The target was an FHA domain-containing protein from unclassified Acidobacteriota.

Target sequence: MTITITVTKGGPSSPLVYQLTQARTSIGRAGGGADIEIDDPQVSALHCAVGVTQDMVRLCDLDSANGTYLNGERVEAAELEHLTEFCLGSTWLVVTIVPKHFNVSENSI

Starting nanobody, numbered sequentially along the chain: DVQLQASGGGSVQAGGSLRLSCVASQNLSDGWIMGWYRQVPGSQRERVALIEGDRLYYAGSVEGRFTISRDNAKNSIYLQMNNLKPEDSAVYYCRAVKVFSYWGQGTQVTVSS

The predicted pose of the binder on its target:
Amino acid sequence: MTITITVTKGGPSSPLVYQLTQARTSIGRAGGGADIEIDDPQVSALHCAVGVTQDMVRLCDLDSANGTYLNGERVEAAELEHLTEFCLGSTWLVVTIVPKHFNVSENSI
Amino acid sequence: DVQLQASGGGSVQAGGSLRLSCVASQNLSDGWIMGWYRQVPGSQRERVALIEGDRLYYAGSVEGRFTISRDNAKNSIYLQMNNLKPEDSAVYYCRAVKVFSYWGQGTQVTVSS
């Protein structure tokens, strides 16, 4: 799978698009040292993590102060699908999940 | 699956110290977030301390009094709790997170004034 996280309100020093290359990617407030840093004071220093297996992408909240929201609901954990949106503080994130076998040779006709 | 065994709880007077231990069934040194949480019955679970690689994260209420540490050779994390206060009384749980979250059984800490 090719997995990308796009941040709509990222920090000044943070890229807007992150390709996930690790089995676990942490997300948190800029300056806190997480893998993806968000310039948002409502985001915890270590807010949530995204885990990747061969067939699953899963979000886990790390008991953040303000919560992790998926479809407007606070979640402790959720499996993420292609184009799932989630919210940390005032920042929106979108996950993109493209299967490798479908990425190049998909029957798009 | 990861199994976690928490221990080291007990009763202590205010100002005292305790050391909690959490032993994992496998090596969790690579790519795992580990830490301690606590809960008082009828209240929400509170995050106490986490380790991610070389980074340590503490709740403001325990910073300067509690120290989280890890011993990879023993598949263990620890919570050294100093200058304990009655408000630190809770059941303490260890957690390991990578893709899924795994929890240890709780260990009771009781601090009397």

Every structure and every effect on binding described here was predicted by computer rather than measured.

The first mutant carried G53R, in CDR2, where the glycine had made no steady contact with the target. It was predicted to bind more strongly than the starting design and became the reference. The arginine formed a salt bridge with target D35 and a hydrogen bond to target Q22. It also came near the like charge of target R24, but the new polar contacts apparently outweighed that cost.

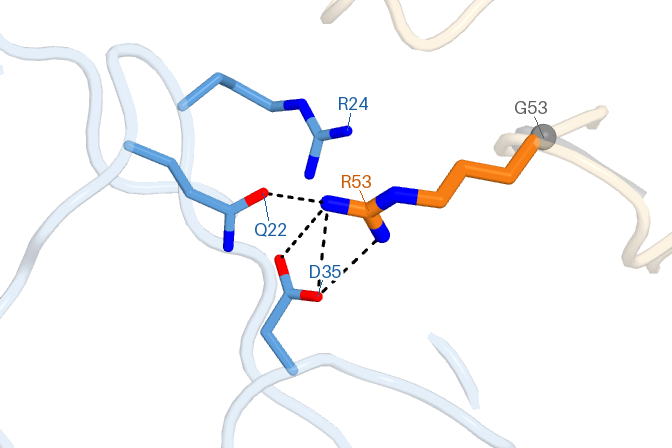
G53R beside target Q22, R24 and D35, with the old side chain gray, the new one orange and target residues blue. These views use one predicted model apiece and draw its polar contacts as dashes; the text follows the consensus of the predictions, so the two can differ.

Next door, E52G removed a glutamate that had formed a salt bridge with target R24, hydrogen-bonded to S26 and rested against L46, although it lay close to the acidic D35. With this change, predicted affinity fell sharply, and no reliable binding pose emerged. Glycine can replace none of those side-chain interactions, which suggested that the glutamate had been an anchor.

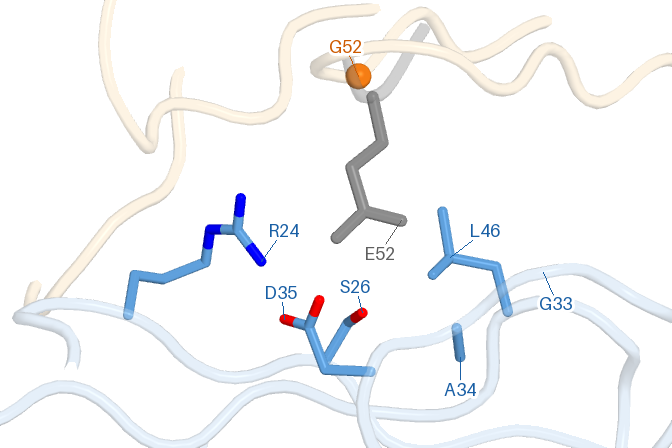
E52G laid onto the reference pose, with target R24, S26, D35 and L46.

I33L in CDR1 came together with V99I in CDR3. The isoleucine had lain against target R24 and L62, while the valine sat against target G51, T53 and R58 and hydrogen-bonded to R58 through its backbone. Grafting the pair onto the reference greatly loosened its predicted grip, leaving no trustworthy model of the complex. Both changes preserved hydrophobic character, so shape was the likely problem, at either site or both.

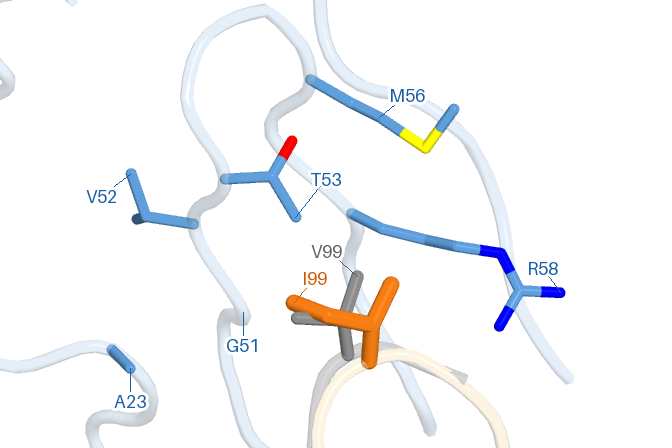
V99I with target G51, T53, M56 and R58.

V99L changed that same valine alone, at its seat against target G51, T53 and R58. This mutant was predicted to bind more weakly than the reference. Leucine kept the valine's contacts, including the backbone hydrogen bond, and also reached target M56, so the contacts did not explain the loss. Perhaps the compact, beta-branched valine better suited a segment lying against the target's strands.

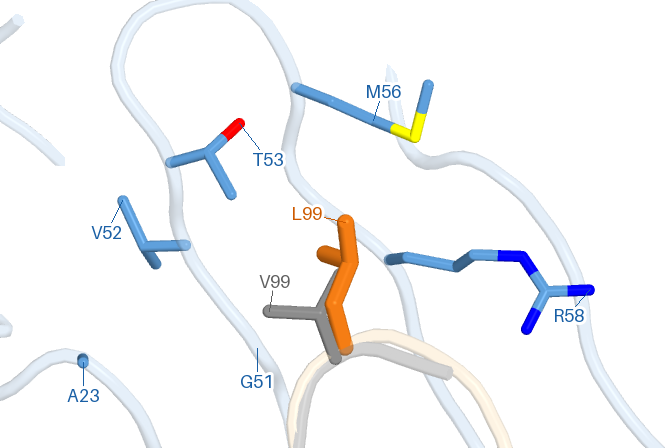
V99L with target G51, T53, M56 and R58.

L50A shortened a CDR2 leucine that had rested on target L46. Computed affinity fell. The alanine only grazed L46, and although the binder's framework R47 came into contact with that residue, binder E52 lost touch with it and binder K98 slipped off target R24. The leucine had probably supplied a hydrophobic cover for L46 that a methyl group was too small to provide.

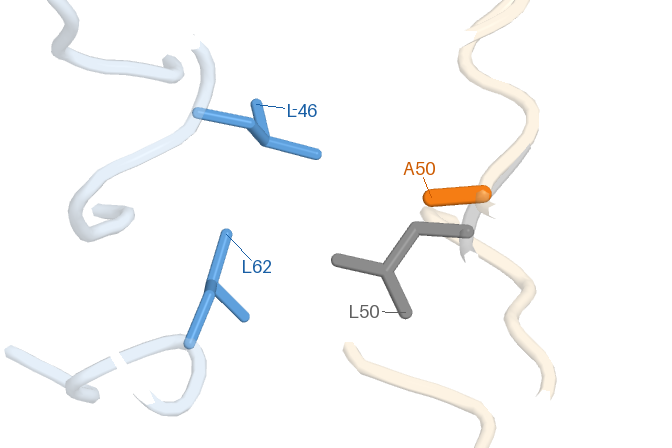
L50A with target L46 and L62.

In CDR3, S101P replaced a serine that had only brushed target R58. The change loosened the modelled grip severely, and the nanobody could no longer be placed with confidence. So slight a contact could hardly account for that. More likely proline, which restricts the backbone and lacks an amide hydrogen, disturbed the loop that presented binder V99 and F100 to the target.

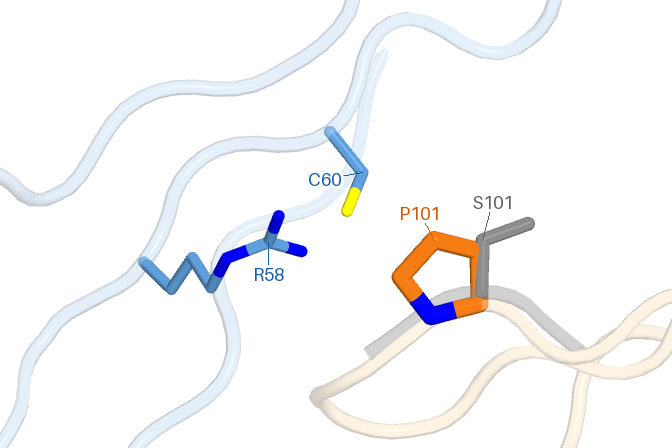
S101P laid onto the reference pose, with target R58 and C60.

Y57W altered a CDR2 tyrosine that had hydrogen-bonded to the backbone of target G32 and nestled against G32, A45 and L46. The mutant was predicted to bind far more weakly than the reference and had no dependable pose. Tryptophan is also aromatic, but it is bulkier and has no hydroxyl, so it probably could not reproduce the tyrosine's combination of fit and hydrogen bonding against these target loops.

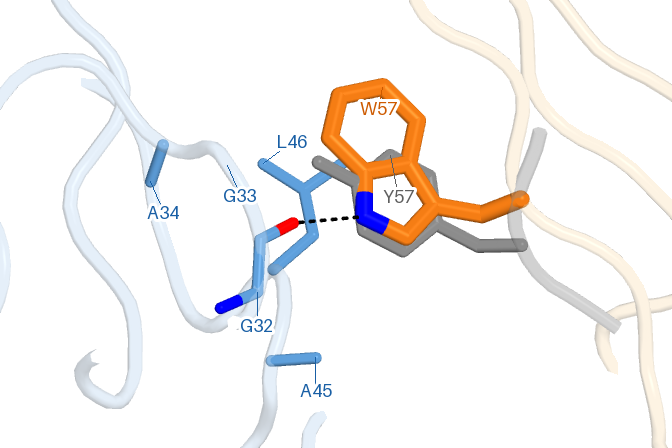
Y57W with target G32, G33, A34, A45 and L46.

E52Q and V99M together changed the glutamate paired with target R24 and S26 and the valine seated against target G51, T53 and R58. With both introduced, predicted affinity dropped. The glutamine hydrogen-bonded to R24 and S26 but gave up the salt bridge and the L46 contact. The methionine spread onto target V52 and M56, while binder F100 lost M56 and binder K98 lost R24. Either the missing charge or crowding in CDR3 could have been responsible.

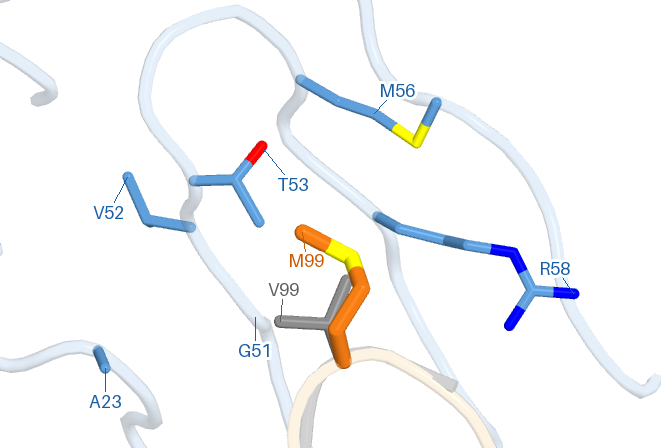
V99M with target G51, V52, T53, M56 and R58.

L50F was paired with S101D, replacing the leucine on target L46 and the serine at the fringe of target R58. The pair greatly weakened the predicted hold on the target. Phenylalanine still met L46, and the aspartate gained a salt bridge to R58 and touched target C60. Elsewhere, binder I33 reached L46 and binder R55 hydrogen-bonded to the target G32 backbone, but binder V97 lost C60 and binder K98 lost R24. These shifts did not readily explain so large a drop, and neither change could be singled out.

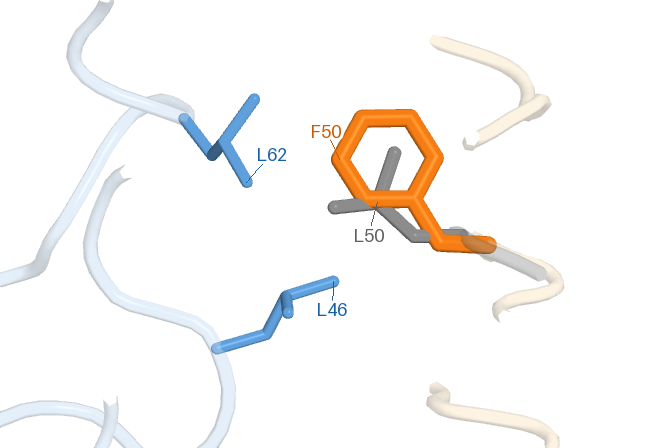
L50F with target L46 and L62.

R53S replaced the arginine that had been engaging target Q22 and D35. This binder was expected to bind more weakly than the reference. Like the original glycine, serine made no lasting contact with the target. That supported the idea that the position needed the reach and positive charge of arginine, and that simply having a polar side chain was not enough.

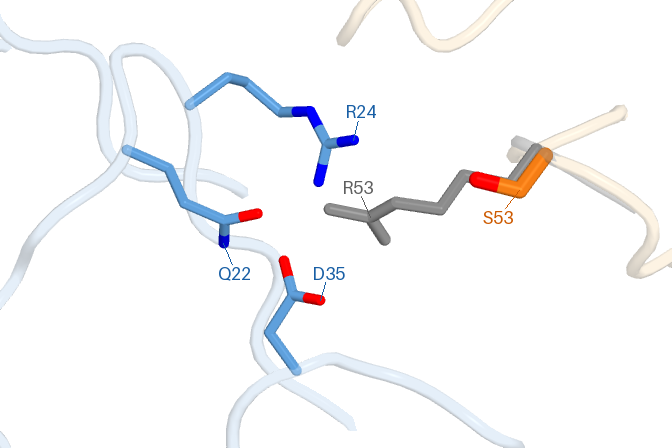
R53S with target Q22, R24 and D35.

F100W enlarged the CDR3 aromatic that had lain against target M56 and R58. Predicted affinity held about steady, and the reference kept its phenylalanine. Tryptophan met the same target residues, while binder R53 lost its hydrogen bond to target Q22. The site seemed to have room for a larger ring but little more to offer it.

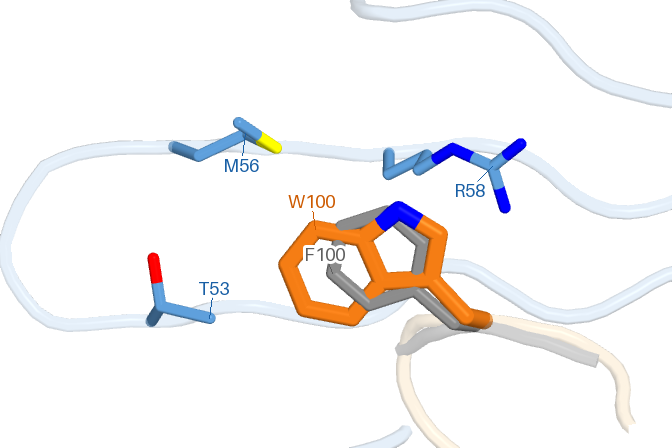
F100W with target T53, M56 and R58.

G31L and F100L came next, changing a CDR1 glycine whose backbone had hydrogen-bonded to target R24 and the phenylalanine on target M56 and R58. Together they loosened the computed grip. L31 kept the backbone bond, and binder R55 gained a hydrogen bond to the target G33 backbone. However, L100 no longer reached M56, and binder V99 lost its backbone bond to R58. Losing the ring was a plausible cause, though the effect of G31L could not be separated.

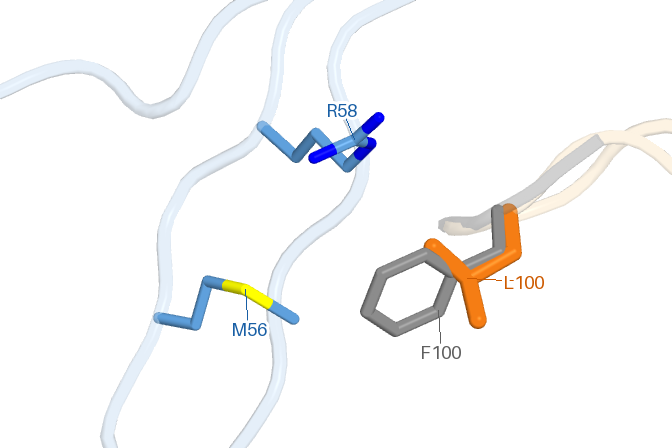
F100L with target M56 and R58.

R53Q and Y57N changed the arginine that bridged to target D35 and Q22 and the tyrosine set against target G32, A45 and L46. The mutant was predicted to bind much more weakly than the reference, with no convincing arrangement of the two proteins. Both amides could still form hydrogen bonds in principle, but CDR2 had lost a charge and an aromatic surface at once, and either may have mattered.

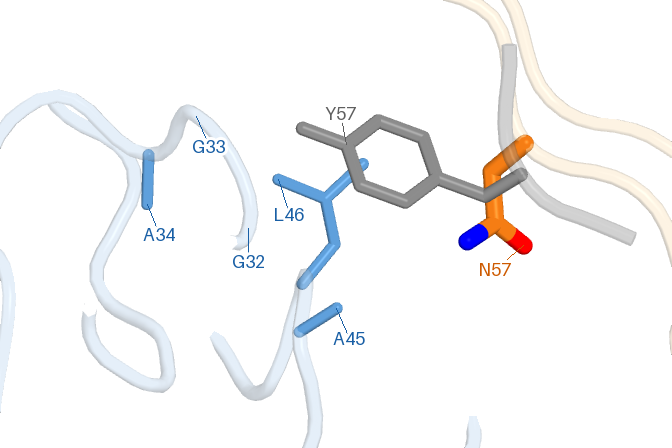
Y57N with target G32, G33, A34, A45 and L46.

G31R placed an arginine where the glycine had bonded to target R24 through its backbone. Predicted affinity fell steeply, and the complex had no well-defined pose. The leucine-bearing mutant had kept that backbone bond, so merely adding a side chain was unlikely to be the whole problem. Repulsion between the new positive charge and R24 was a reasonable explanation.

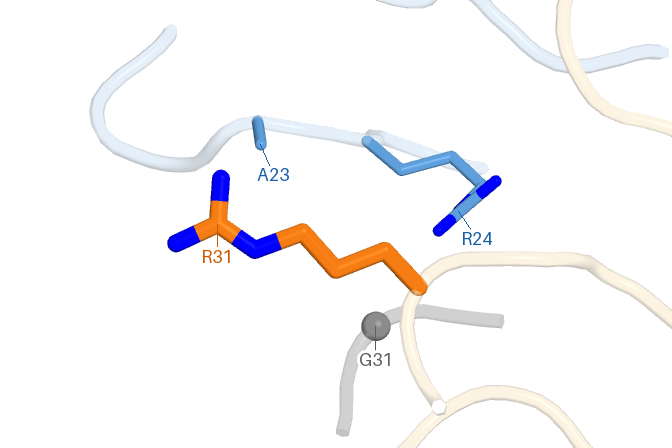
G31R with target A23 and R24.

R55S and V99P replaced a CDR2 arginine lying along target G32 and G33 and the valine whose backbone bonded to target R58. Grafting them onto the reference badly loosened its predicted grip, and no credible pose remained. Proline could have disrupted the backbone pairing with R58, having no amide hydrogen and little freedom to adjust. The serine may also have contributed.

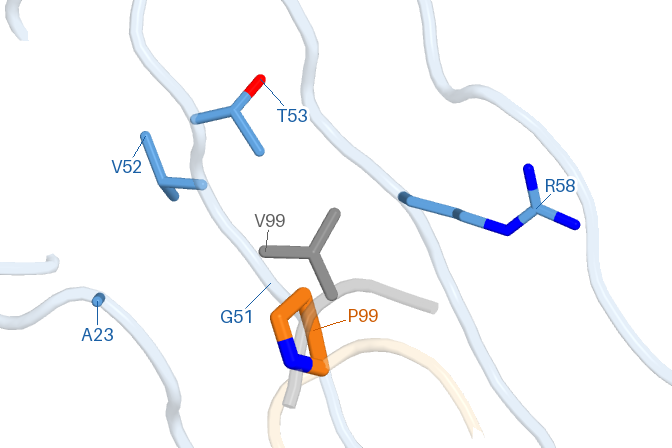
V99P with target G51, T53 and R58.

I33T was combined with E52Q, altering the isoleucine against target R24 and L62 and the glutamate that formed a salt bridge with R24. This binder was computed to bind far more weakly than the reference and did not settle into a reliable pose. A pose had survived when E52Q accompanied V99M, so weakening the hydrophobic and ionic contacts around R24 together may have been too much.

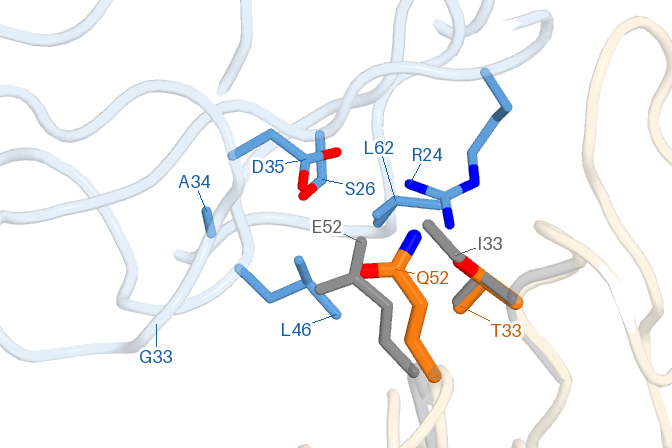
E52Q and I33T laid onto the reference pose, with target R24, S26, L46 and L62.

R55K exchanged one basic residue for another where the arginine had lain along target G32 and G33. Predicted affinity rose, and this mutant, which retained G53R, became the reference. The lysine barely reached those glycines, so no new contact explained the gain. Possibly this glycine-rich target loop was better off without a bulky guanidinium group against it.

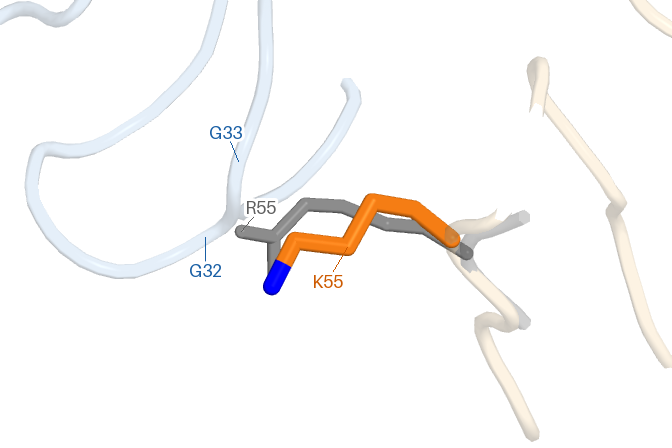
R55K with target G32 and G33.

G31D and K98L changed the glycine backbone-bonded to target R24 and a CDR3 lysine that, in this reference, only skimmed target A23, R24 and G51. The pair improved the predicted grip, and both were carried forward. D31 kept the backbone hydrogen bond without forming a salt bridge, and L98 settled against R24. Both changes made the surroundings of that arginine less positive, which probably helped along with the leucine's packing, though their shares could not be separated.

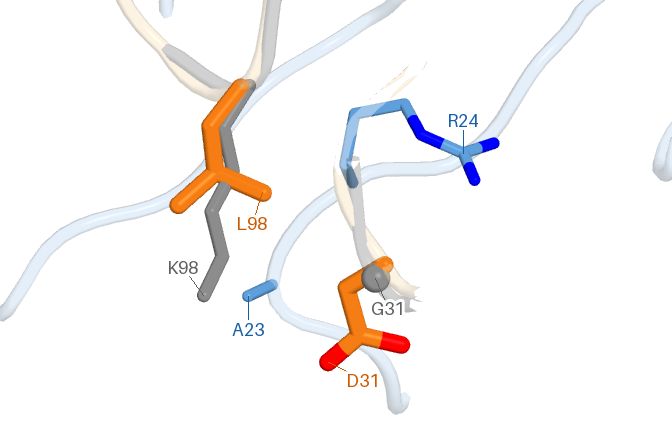
K98L and G31D with target A23 and R24.

M34I and E52D changed a CDR1 methionine with no steady target contact and the glutamate that engaged target R24, S26 and L46. The mutant was predicted to bind more strongly than the reference and replaced it. I34 stayed out of contact, while D52 kept the salt bridge to R24, the hydrogen bond to S26 and the contact with L46. Binder R53 gained a hydrogen bond to the R24 backbone, and binder I33 lost target L62. The shorter acid may have let CDR2 sit closer, but an indirect effect of I34 was also possible.

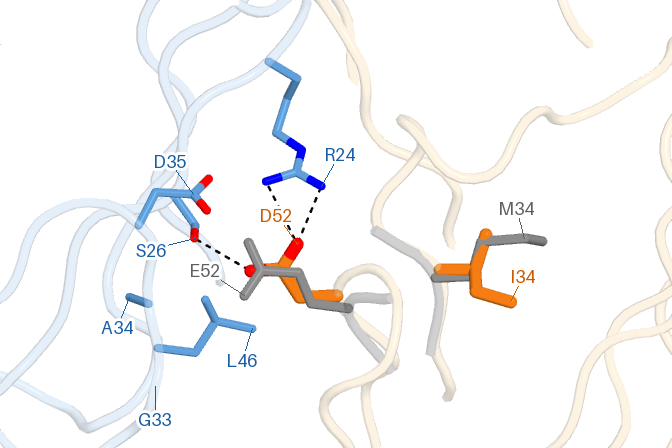
E52D and M34I with target R24, S26, D35 and L46.

That mutant was the best design of the run. It carried G31D, M34I, E52D, G53R, R55K and K98L, had a confidently modelled interface, and was predicted to bind far more strongly than the starting nanobody.

Final sequence: DVQLQASGGGSVQAGGSLRLSCVASQNLSDDWIIGWYRQVPGSQRERVALIDRDKLYYAGSVEGRFTISRDNAKNSIYLQMNNLKPEDSAVYYCRAVLVFSYWGQGTQVTVSS

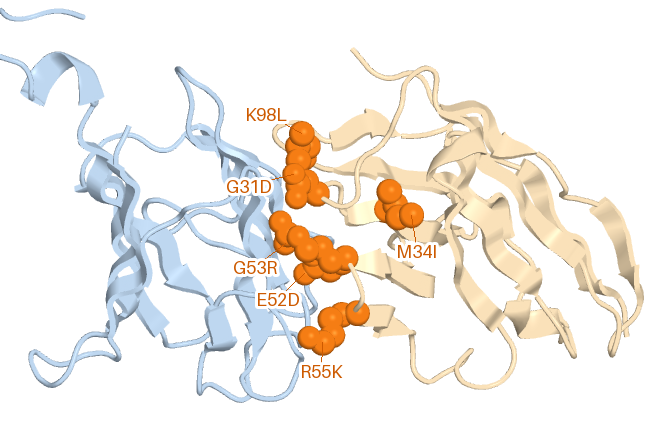
The final complex, with the target pale blue, the binder pale orange and the side chains that differ from the start as orange spheres.

Overall, the predictions favored a binder built around target R24. They favored an acid at binder position 52 to pair with it and bond to target S26, and hydrophobic I33 and L98 against its side chain. Position 31 supplied a backbone hydrogen bond and accommodated aspartate, whereas arginine there was strongly disfavored. Arginine did suit position 53, where it could reach target D35 and Q22, and lysine was preferred to arginine at 55.

Around target L46, the predictions favored leucine at binder position 50 and tyrosine at 57, which also bonded to the backbone of target G32 and A34. In CDR3 they favored a compact valine at 99, with its backbone bonded to target R58, and an aromatic ring at 100 against target M56 and R58. Binder Y37, R45, R47, R95 and V97 held the target's stretch from C60 to D63, with R45 and R95 forming salt bridges to D63, but none of them was varied. The changes to avoid, on these predictions, were removing the charge at 52 or 53, shrinking L50, enlarging Y57 or V99, and putting proline into this stretch of CDR3.